Engineer: The target is a MarR family transcriptional regulator from Bacillales: METMDDGTADDLRLFRIWSRASRAIFSNVGRDIESHGLSPDNFMILELLYNKGPQPIQKISERLEIPSGSITYVIDKLEKKGYVERRQSQEDRRTSNAVLTDEGRDLFDDIFPKHAAMISRNLSVVSAEEKRVLAELLKRIGLHAVAMGEEQKG

The starting design is a 64-residue minibinder: LEEELMRMNLGELVNMAFQAAPDSYALILKVQNLFEKVQKYGSDPKMAEELKEKLRKFIKANVQ

The predicted pose of the binder on its target:
């Protein structure tokens, strides 16, 4: 059977290694979020507000795929904890924005650097130069894969 | 867009969700979370249909 050579076998090995490494790192990401006492939805909402500023509540529901029946409850809990508040939109008085409070910002100023440090520790087994090379290779592979997918649609 | 998404299988929807996630950490985490659910539950027909709908909604909300 000559349908697979050493180059293809090496490619499949690389693919399996990559898949396992990615899964392990994302498992640690989830565990870190929980260690700060936050549900995934809480963390994602707070991070979105922290980095993008005020957002319409319905847009948060849509972008993070949190059911419209649940978003009010989740925002209410974050508001009760003091991390988020509602503000009426200046441009459409029928809509409310979720806004990060000073307490919410203080929380994320504390936990986000710790979260980033956890990611850095996962990557600490390779040198800075090795990480730069890995990033370039992954970007190049990813852009090629996207292009291949688009050509097959066309 | 809607008709295209309705024709896609779970794998195609996951791939499109990753492409639709902008450079936002929260959205990347959400797509990864959905992908993990597809890996764990995607062979169950009822869960597969539920996951497809979640992915379609995510894509529509984030391709803008």
């Amino acid at each position: 059977m000559e349908t697979m050579d050493d180059g293809t076998a090496d490619d499949l090995r690389l693919f399996r290694i990559w898949s396992r490494a990615s899964r392990a790192i994302f498992s640690n990401v989830g565990r870190d979020i929980e260690s700060h006492g936050l549900s995934p939805d809480n963390f994602m909402i707070l991070e979105l507000l922290y980095n993008k500023g005020p957002q319409p509540i319905q847009k948060i529901s849509e972008r993070l795929e949190i059911p419209s029946g649940s978003i009010t409850y989740v925002i209410d809990k974050l508001e009760k904890k003091g991390y988020v508040e509602r503000r009426q939109s200046q441009e459409d008085r029928r809509t409310s924005n979720a806004v990060l409070t000073d307490e919410g910002r203080d929380l994320f100023d504390d936990i986000f650097p710790k979260h980033a440090a956890m990611i850095s520790r996962n990557l600490s087994v390779v040198s800075a130069e090795e990480k730069r090379v890995l990033a370039e290779l992954l970007k190049r592979i990813g852009l090629h894969a996207v292009a291949m997918g688009e050509e097959q649609k066309g | 867009l809607e008709e295209e998404l309705m024709r896609m299988n779970l794998g195609e929807l996951v791939n499109m969700a990753f492409q639709a996630a902008p450079d936002s950490y929260a959205l990347i985490l959400k797509v990864q979370n959905l992908f993990e659910k597809v890996q764990k539950y995607g062979s169950d027909p009822k869960m597969a249909e539920e996951l497809k709908e979640k992915l379609r909604k995510f894509i529509k909300a984030n391709v803008q």

Where do they meet?

Analyst: The binder's third helix lies against a largely hydrophobic patch that includes target F26, F43, M44 and F112. Its fourth helix meets the target's charged stretch from E62 to E65. All contacts and outcomes here come from computed structures assessed at the interface, not from measurements.

Engineer: Would a mutant with K to G at position 30 and K to D at position 54 be a stronger or weaker candidate?

Analyst: Far weaker, the prediction suggests. In the parent sequence, binder K30 rests against target M44 and L64 and hydrogen-bonds to the L64 backbone, while binder K54 forms a salt bridge with target E65. The mutant has no reliable placement. Glycine removes a side chain and aspartate may repel E65, so either could be responsible.

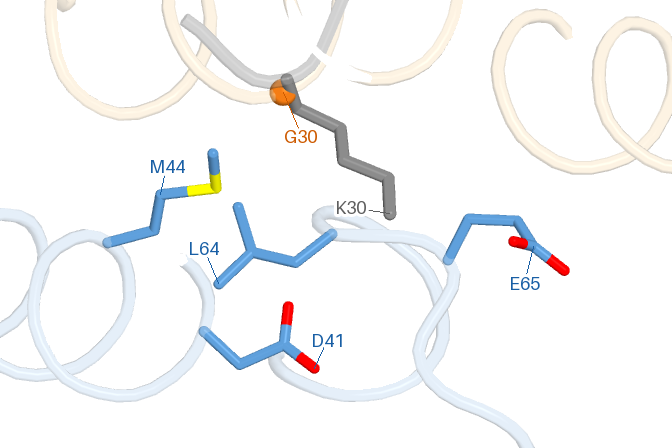
K to G at position 30, overlaid on the parent's pose, with the old side chain gray, the new residue orange and target D41, M44, L64 and E65 blue. Each close-up shows one of several predicted models, with close polar atoms joined by dashes; only those that persist from model to model count as bonds in the text.

Engineer: What's the binding outcome of P to G at position 22 with N to Q at position 62?

Analyst: No meaningful shift is predicted, so the parent sequence stays. Binder Q62 keeps an amide and, like N62, hydrogen-bonds to the backbone and side chain of target R63. Binder loop position 22 loses a faint touch with R63, and binder F58 loses contact with target E65.

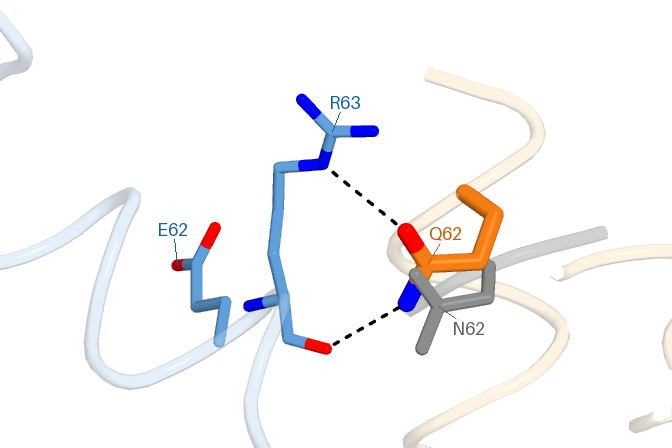
N to Q at position 62, beside target E62 and R63.

Engineer: Is N to H at position 62 a favourable change?

Analyst: No, it is predicted to be strongly unfavourable, and the docking becomes uncertain. Histidine can form hydrogen bonds, but its ring probably cannot reproduce the amide's fit against target R63.

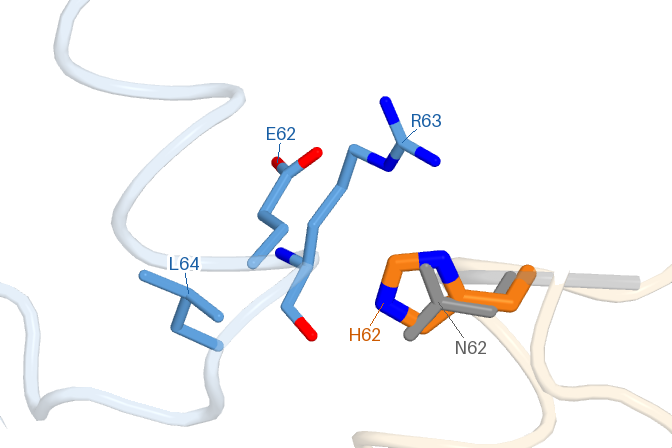
N to H at position 62, overlaid on the parent's pose near target E62, R63 and L64.

Engineer: Consider A to G at position 26. Does it raise, lower or preserve binding?

Analyst: It sharply lowers predicted binding. Binder A26 nestles against target M44 and E47, and its backbone hydrogen-bonds to E47. The mutant cannot be placed confidently. Losing the methyl group may both leave a gap and loosen the third helix.

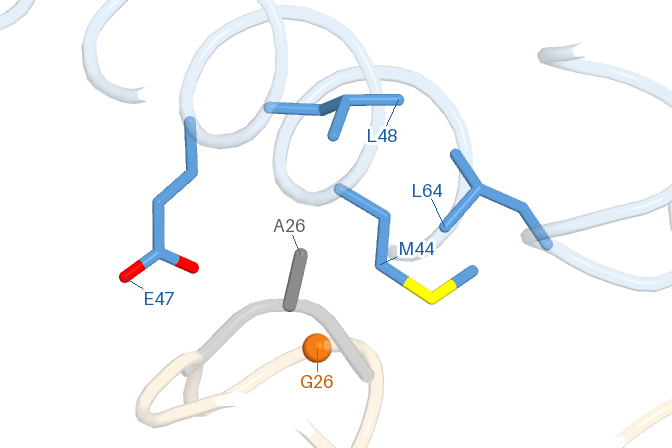
A to G at position 26, among target M44, E47, L48 and L64.

Engineer: Does Q to N at position 19 with Y to V at position 25 sacrifice binding strength?

Analyst: Yes, much of the predicted strength goes. Binder Q19 only grazes target V146 and E150, whereas binder Y25 contacts target F43, E47, F112, H115 and I119 and hydrogen-bonds to H115. No dependable pose emerges. Valine lacks tyrosine's reach and hydroxyl, making it the likelier cause, though neither mutation is isolated.

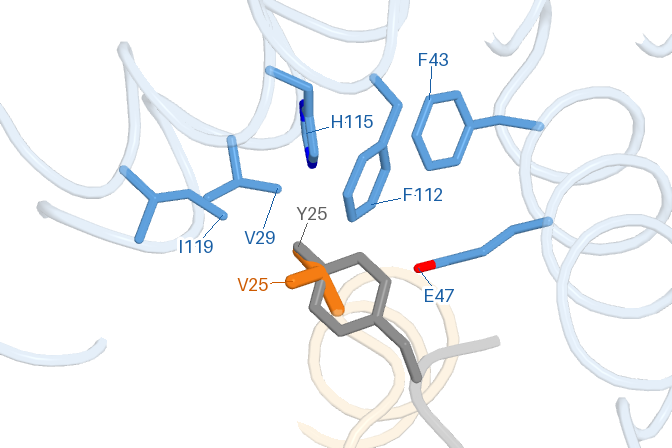
Y to V at position 25, with target F43, E47, F112, H115 and I119.

Engineer: Would L to H at position 27 with F to R at position 58 make a stronger or weaker candidate?

Analyst: Much weaker, as modelled. Binder L27 and F58 both lie against target R63, and F58 also meets target E65. The mutant's position is unresolved. Polar replacements may cover R63 poorly, and arginine could repel it, but their effects cannot be separated.

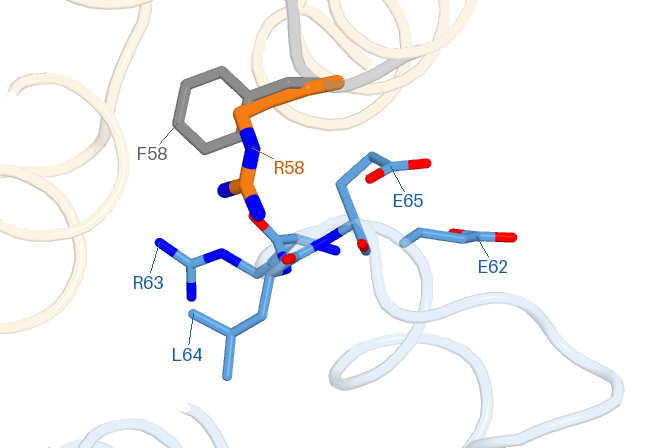
F to R at position 58, overlaid on the parent's pose beside target E62 through E65.

Engineer: What's the outcome of N to Y at position 62?

Analyst: A large predicted reduction, with no trustworthy pose. Tyrosine's hydroxyl sits beyond a bulky ring, probably too far out to replace asparagine's hydrogen bonds with target R63.

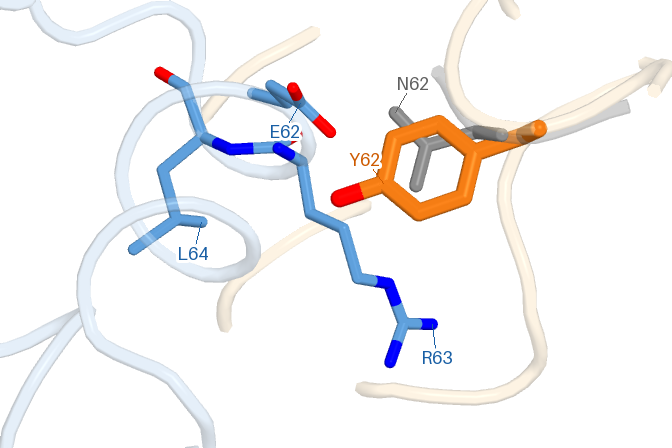
N to Y at position 62, overlaid on the parent's pose near target E62, R63 and L64.

Engineer: Is L to E at position 27 with N to M at position 62 favourable?

Analyst: No, it is computed to be very unfavourable. Both original residues touch target R63, and the mutant's contacts are uncertain. Glutamate might seem a natural partner for arginine, but it gives up leucine's hydrophobic surface, and methionine lacks the amide. Either loss could matter.

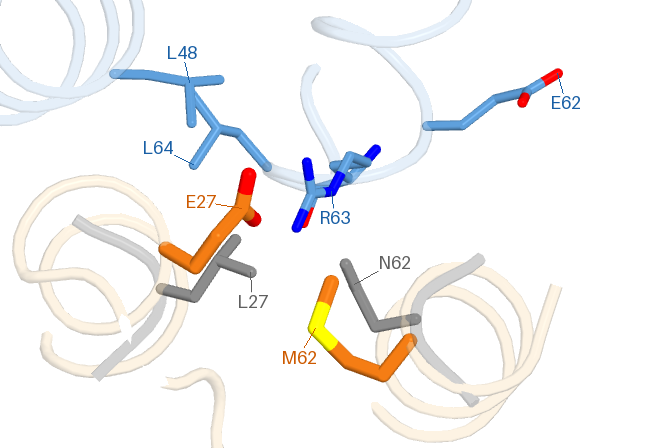
L to E at position 27 and N to M at position 62, overlaid on the parent's pose with target L48, E62, R63 and L64.

Engineer: Consider K to Y at position 54. Does it raise, lower or preserve binding?

Analyst: It greatly lowers modelled binding and leaves the placement in doubt. Tyrosine cannot make lysine's salt bridge with target E65, so lost charge is a plausible cause, as is added bulk.

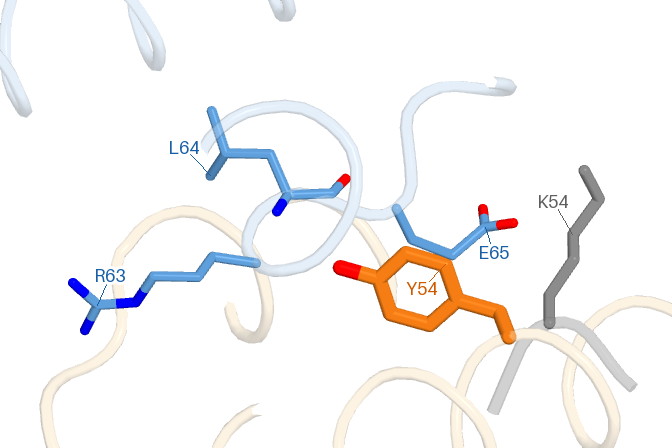
K to Y at position 54, overlaid on the parent's pose near target R63, L64 and E65.

Engineer: Does E to L at position 4 sacrifice strength?

Analyst: No, predicted strength is preserved, and the parent sequence stays. Binder E4, in the first helix, forms a salt bridge with target K153, while leucine makes no lasting contact. That particular bridge appears dispensable.

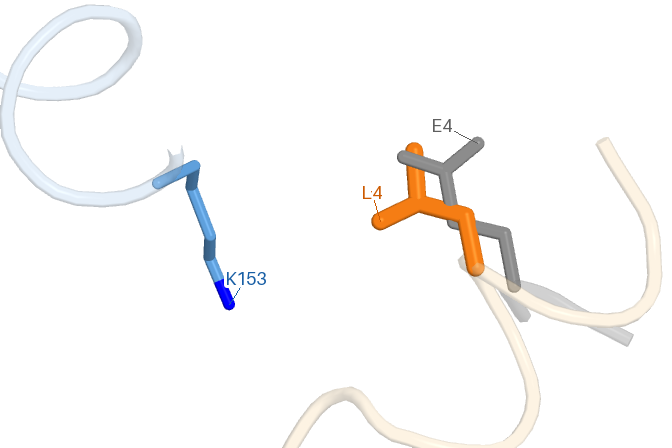
E to L at position 4, with target K153.

Engineer: Would A to V at position 61 give a stronger or weaker candidate?

Analyst: Weaker, by prediction. Binder A61, in the fourth helix, sits against target E62, and the mutant has no clear pose. Branched valine may crowd that spot or suit the helix less well.

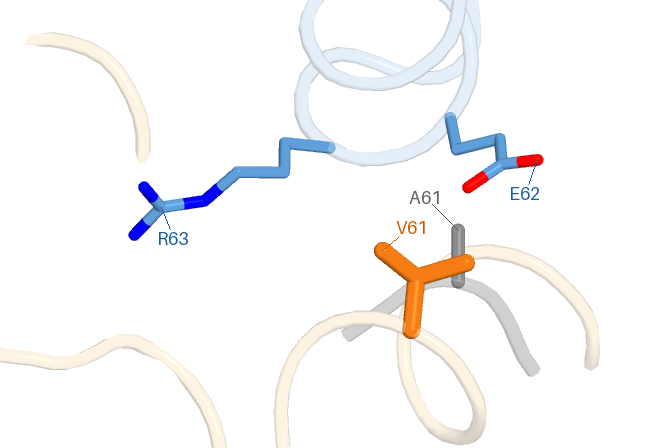
A to V at position 61, beside target E62 and R63.

Engineer: What's the binding outcome of I to F at position 28?

Analyst: A predicted improvement, and this mutant becomes the parent sequence. Binder I28 makes no consistent target contact, but phenylalanine reaches from the third helix to target F26, plausibly extending the hydrophobic interface through aromatic packing. Binder K30 also gains a hydrogen bond to the backbone of target E65.

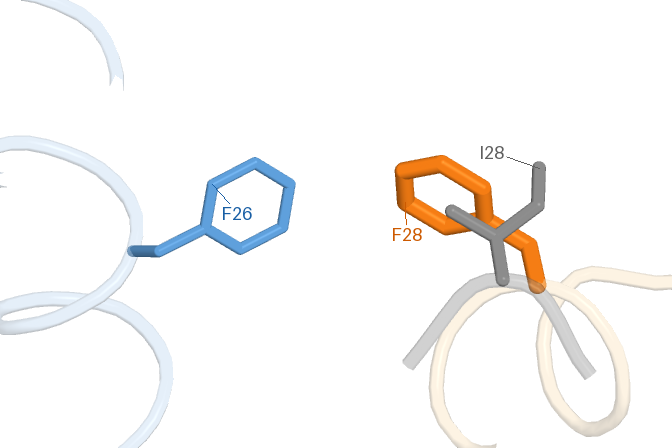
I to F at position 28, with target F26.

Engineer: Is P to G at position 22, taken alone, favourable?

Analyst: Yes, it is predicted to be favourable, and it is carried forward. Neither residue steadily touches the target here, so contacts don't explain the gain. A more flexible loop might help the helices settle. Its earlier neutral showing involved a different parent sequence and a second mutation.

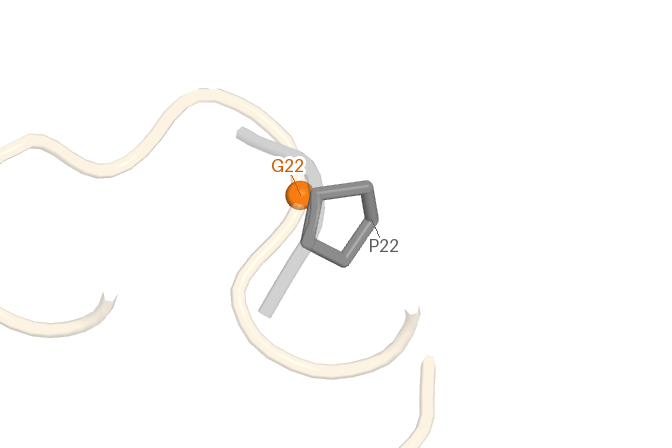
P to G at position 22, with no target residue near enough to draw.

Engineer: Consider V to A at position 31 with K to R at position 57. Does that raise, lower or preserve binding?

Analyst: It raises predicted binding, and both mutations join the parent sequence. Binder K57 has no stable target contact, whereas R57 lies against target E65 and forms a salt bridge. Meanwhile, binder K54 loses its bridge to E65, and binder K30 its hydrogen bond to that residue's backbone. Position 31 makes no steady contact either way. Arginine's reach is an appealing explanation, but the gain belongs to the pair.

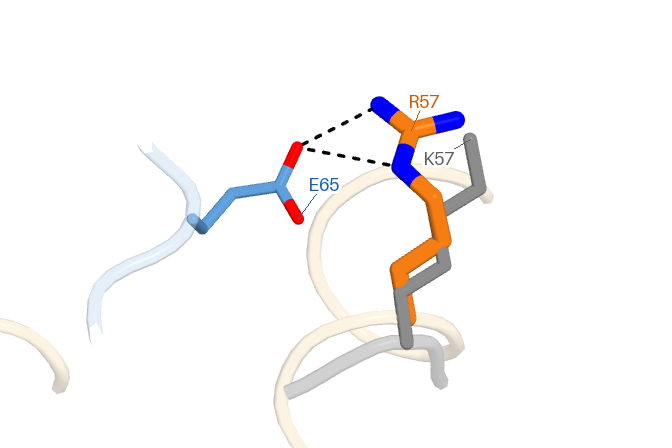
K to R at position 57, with target E65.

Engineer: Does N to L at position 15 sacrifice strength?

Analyst: No, computed strength holds about level, and the mutation is not kept. In the binder's second helix, leucine turns a glancing touch with target V146 into real packing. Binder E12 stops resting against target K153, however, which may offset that.

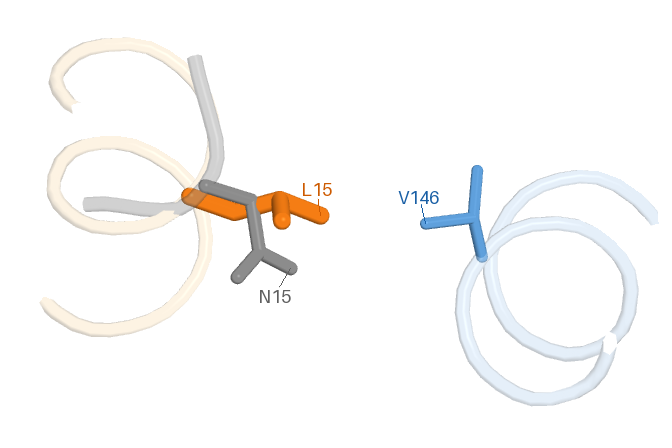
N to L at position 15, with target V146.

Engineer: Would N to P at position 62 make a stronger or weaker candidate?

Analyst: Far weaker, as predicted. Proline only brushes target R63 and loses asparagine's hydrogen bonds, and binder K30 loses its contact with target E65. The missing side-chain amide probably matters, and proline may also distort the helix end.

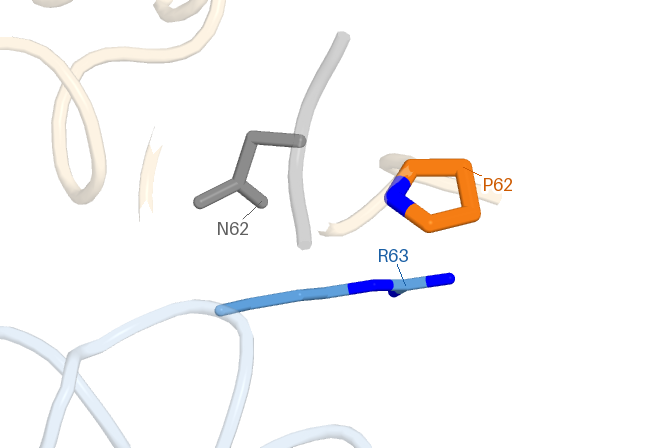
N to P at position 62, with target R63.

Engineer: Which design comes out best overall?

Analyst: The one combining P to G at position 22, I to F at position 28, V to A at position 31 and K to R at position 57. It ranks far above the start, with a confidently predicted interface: LEEELMRMNLGELVNMAFQAAGDSYALFLKAQNLFEKVQKYGSDPKMAEELKEKLRRFIKANVQ

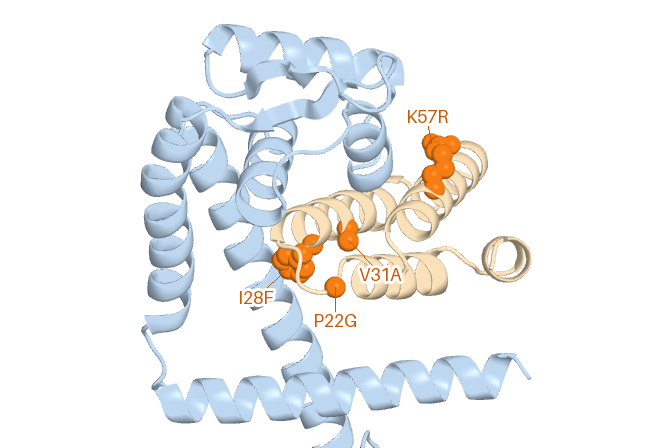
The final complex, with the target pale blue, the binder pale orange and side chains that differ from the start as orange spheres.

Engineer: What does this target want from a binder?

Analyst: The predictions favour a third helix that fills the hydrophobic patch. That means aromatic binder Y25 against target F43, F112 and H115, small A26 against target M44 and E47, and aromatic F28 against target F26. Binder L29, K30 and Q32 add contacts, though none is varied alone.

Along the charged stretch, they favour an amide at binder position 62 and hydrophobic L27 and F58, all facing target R63. They also favour small binder A61 beside target E62, and positive binder K54 and R57 near target E65. Away from the contacts, glycine suits loop position 22, while positions 4 and 15 tolerate leucine.

The predictions argue against rings at position 62, glycine at 26, tyrosine at 54 and valine at 61. Shrinking binder Y25 or K30, or making L27 or F58 polar, also looks risky, though that evidence comes only from paired mutations.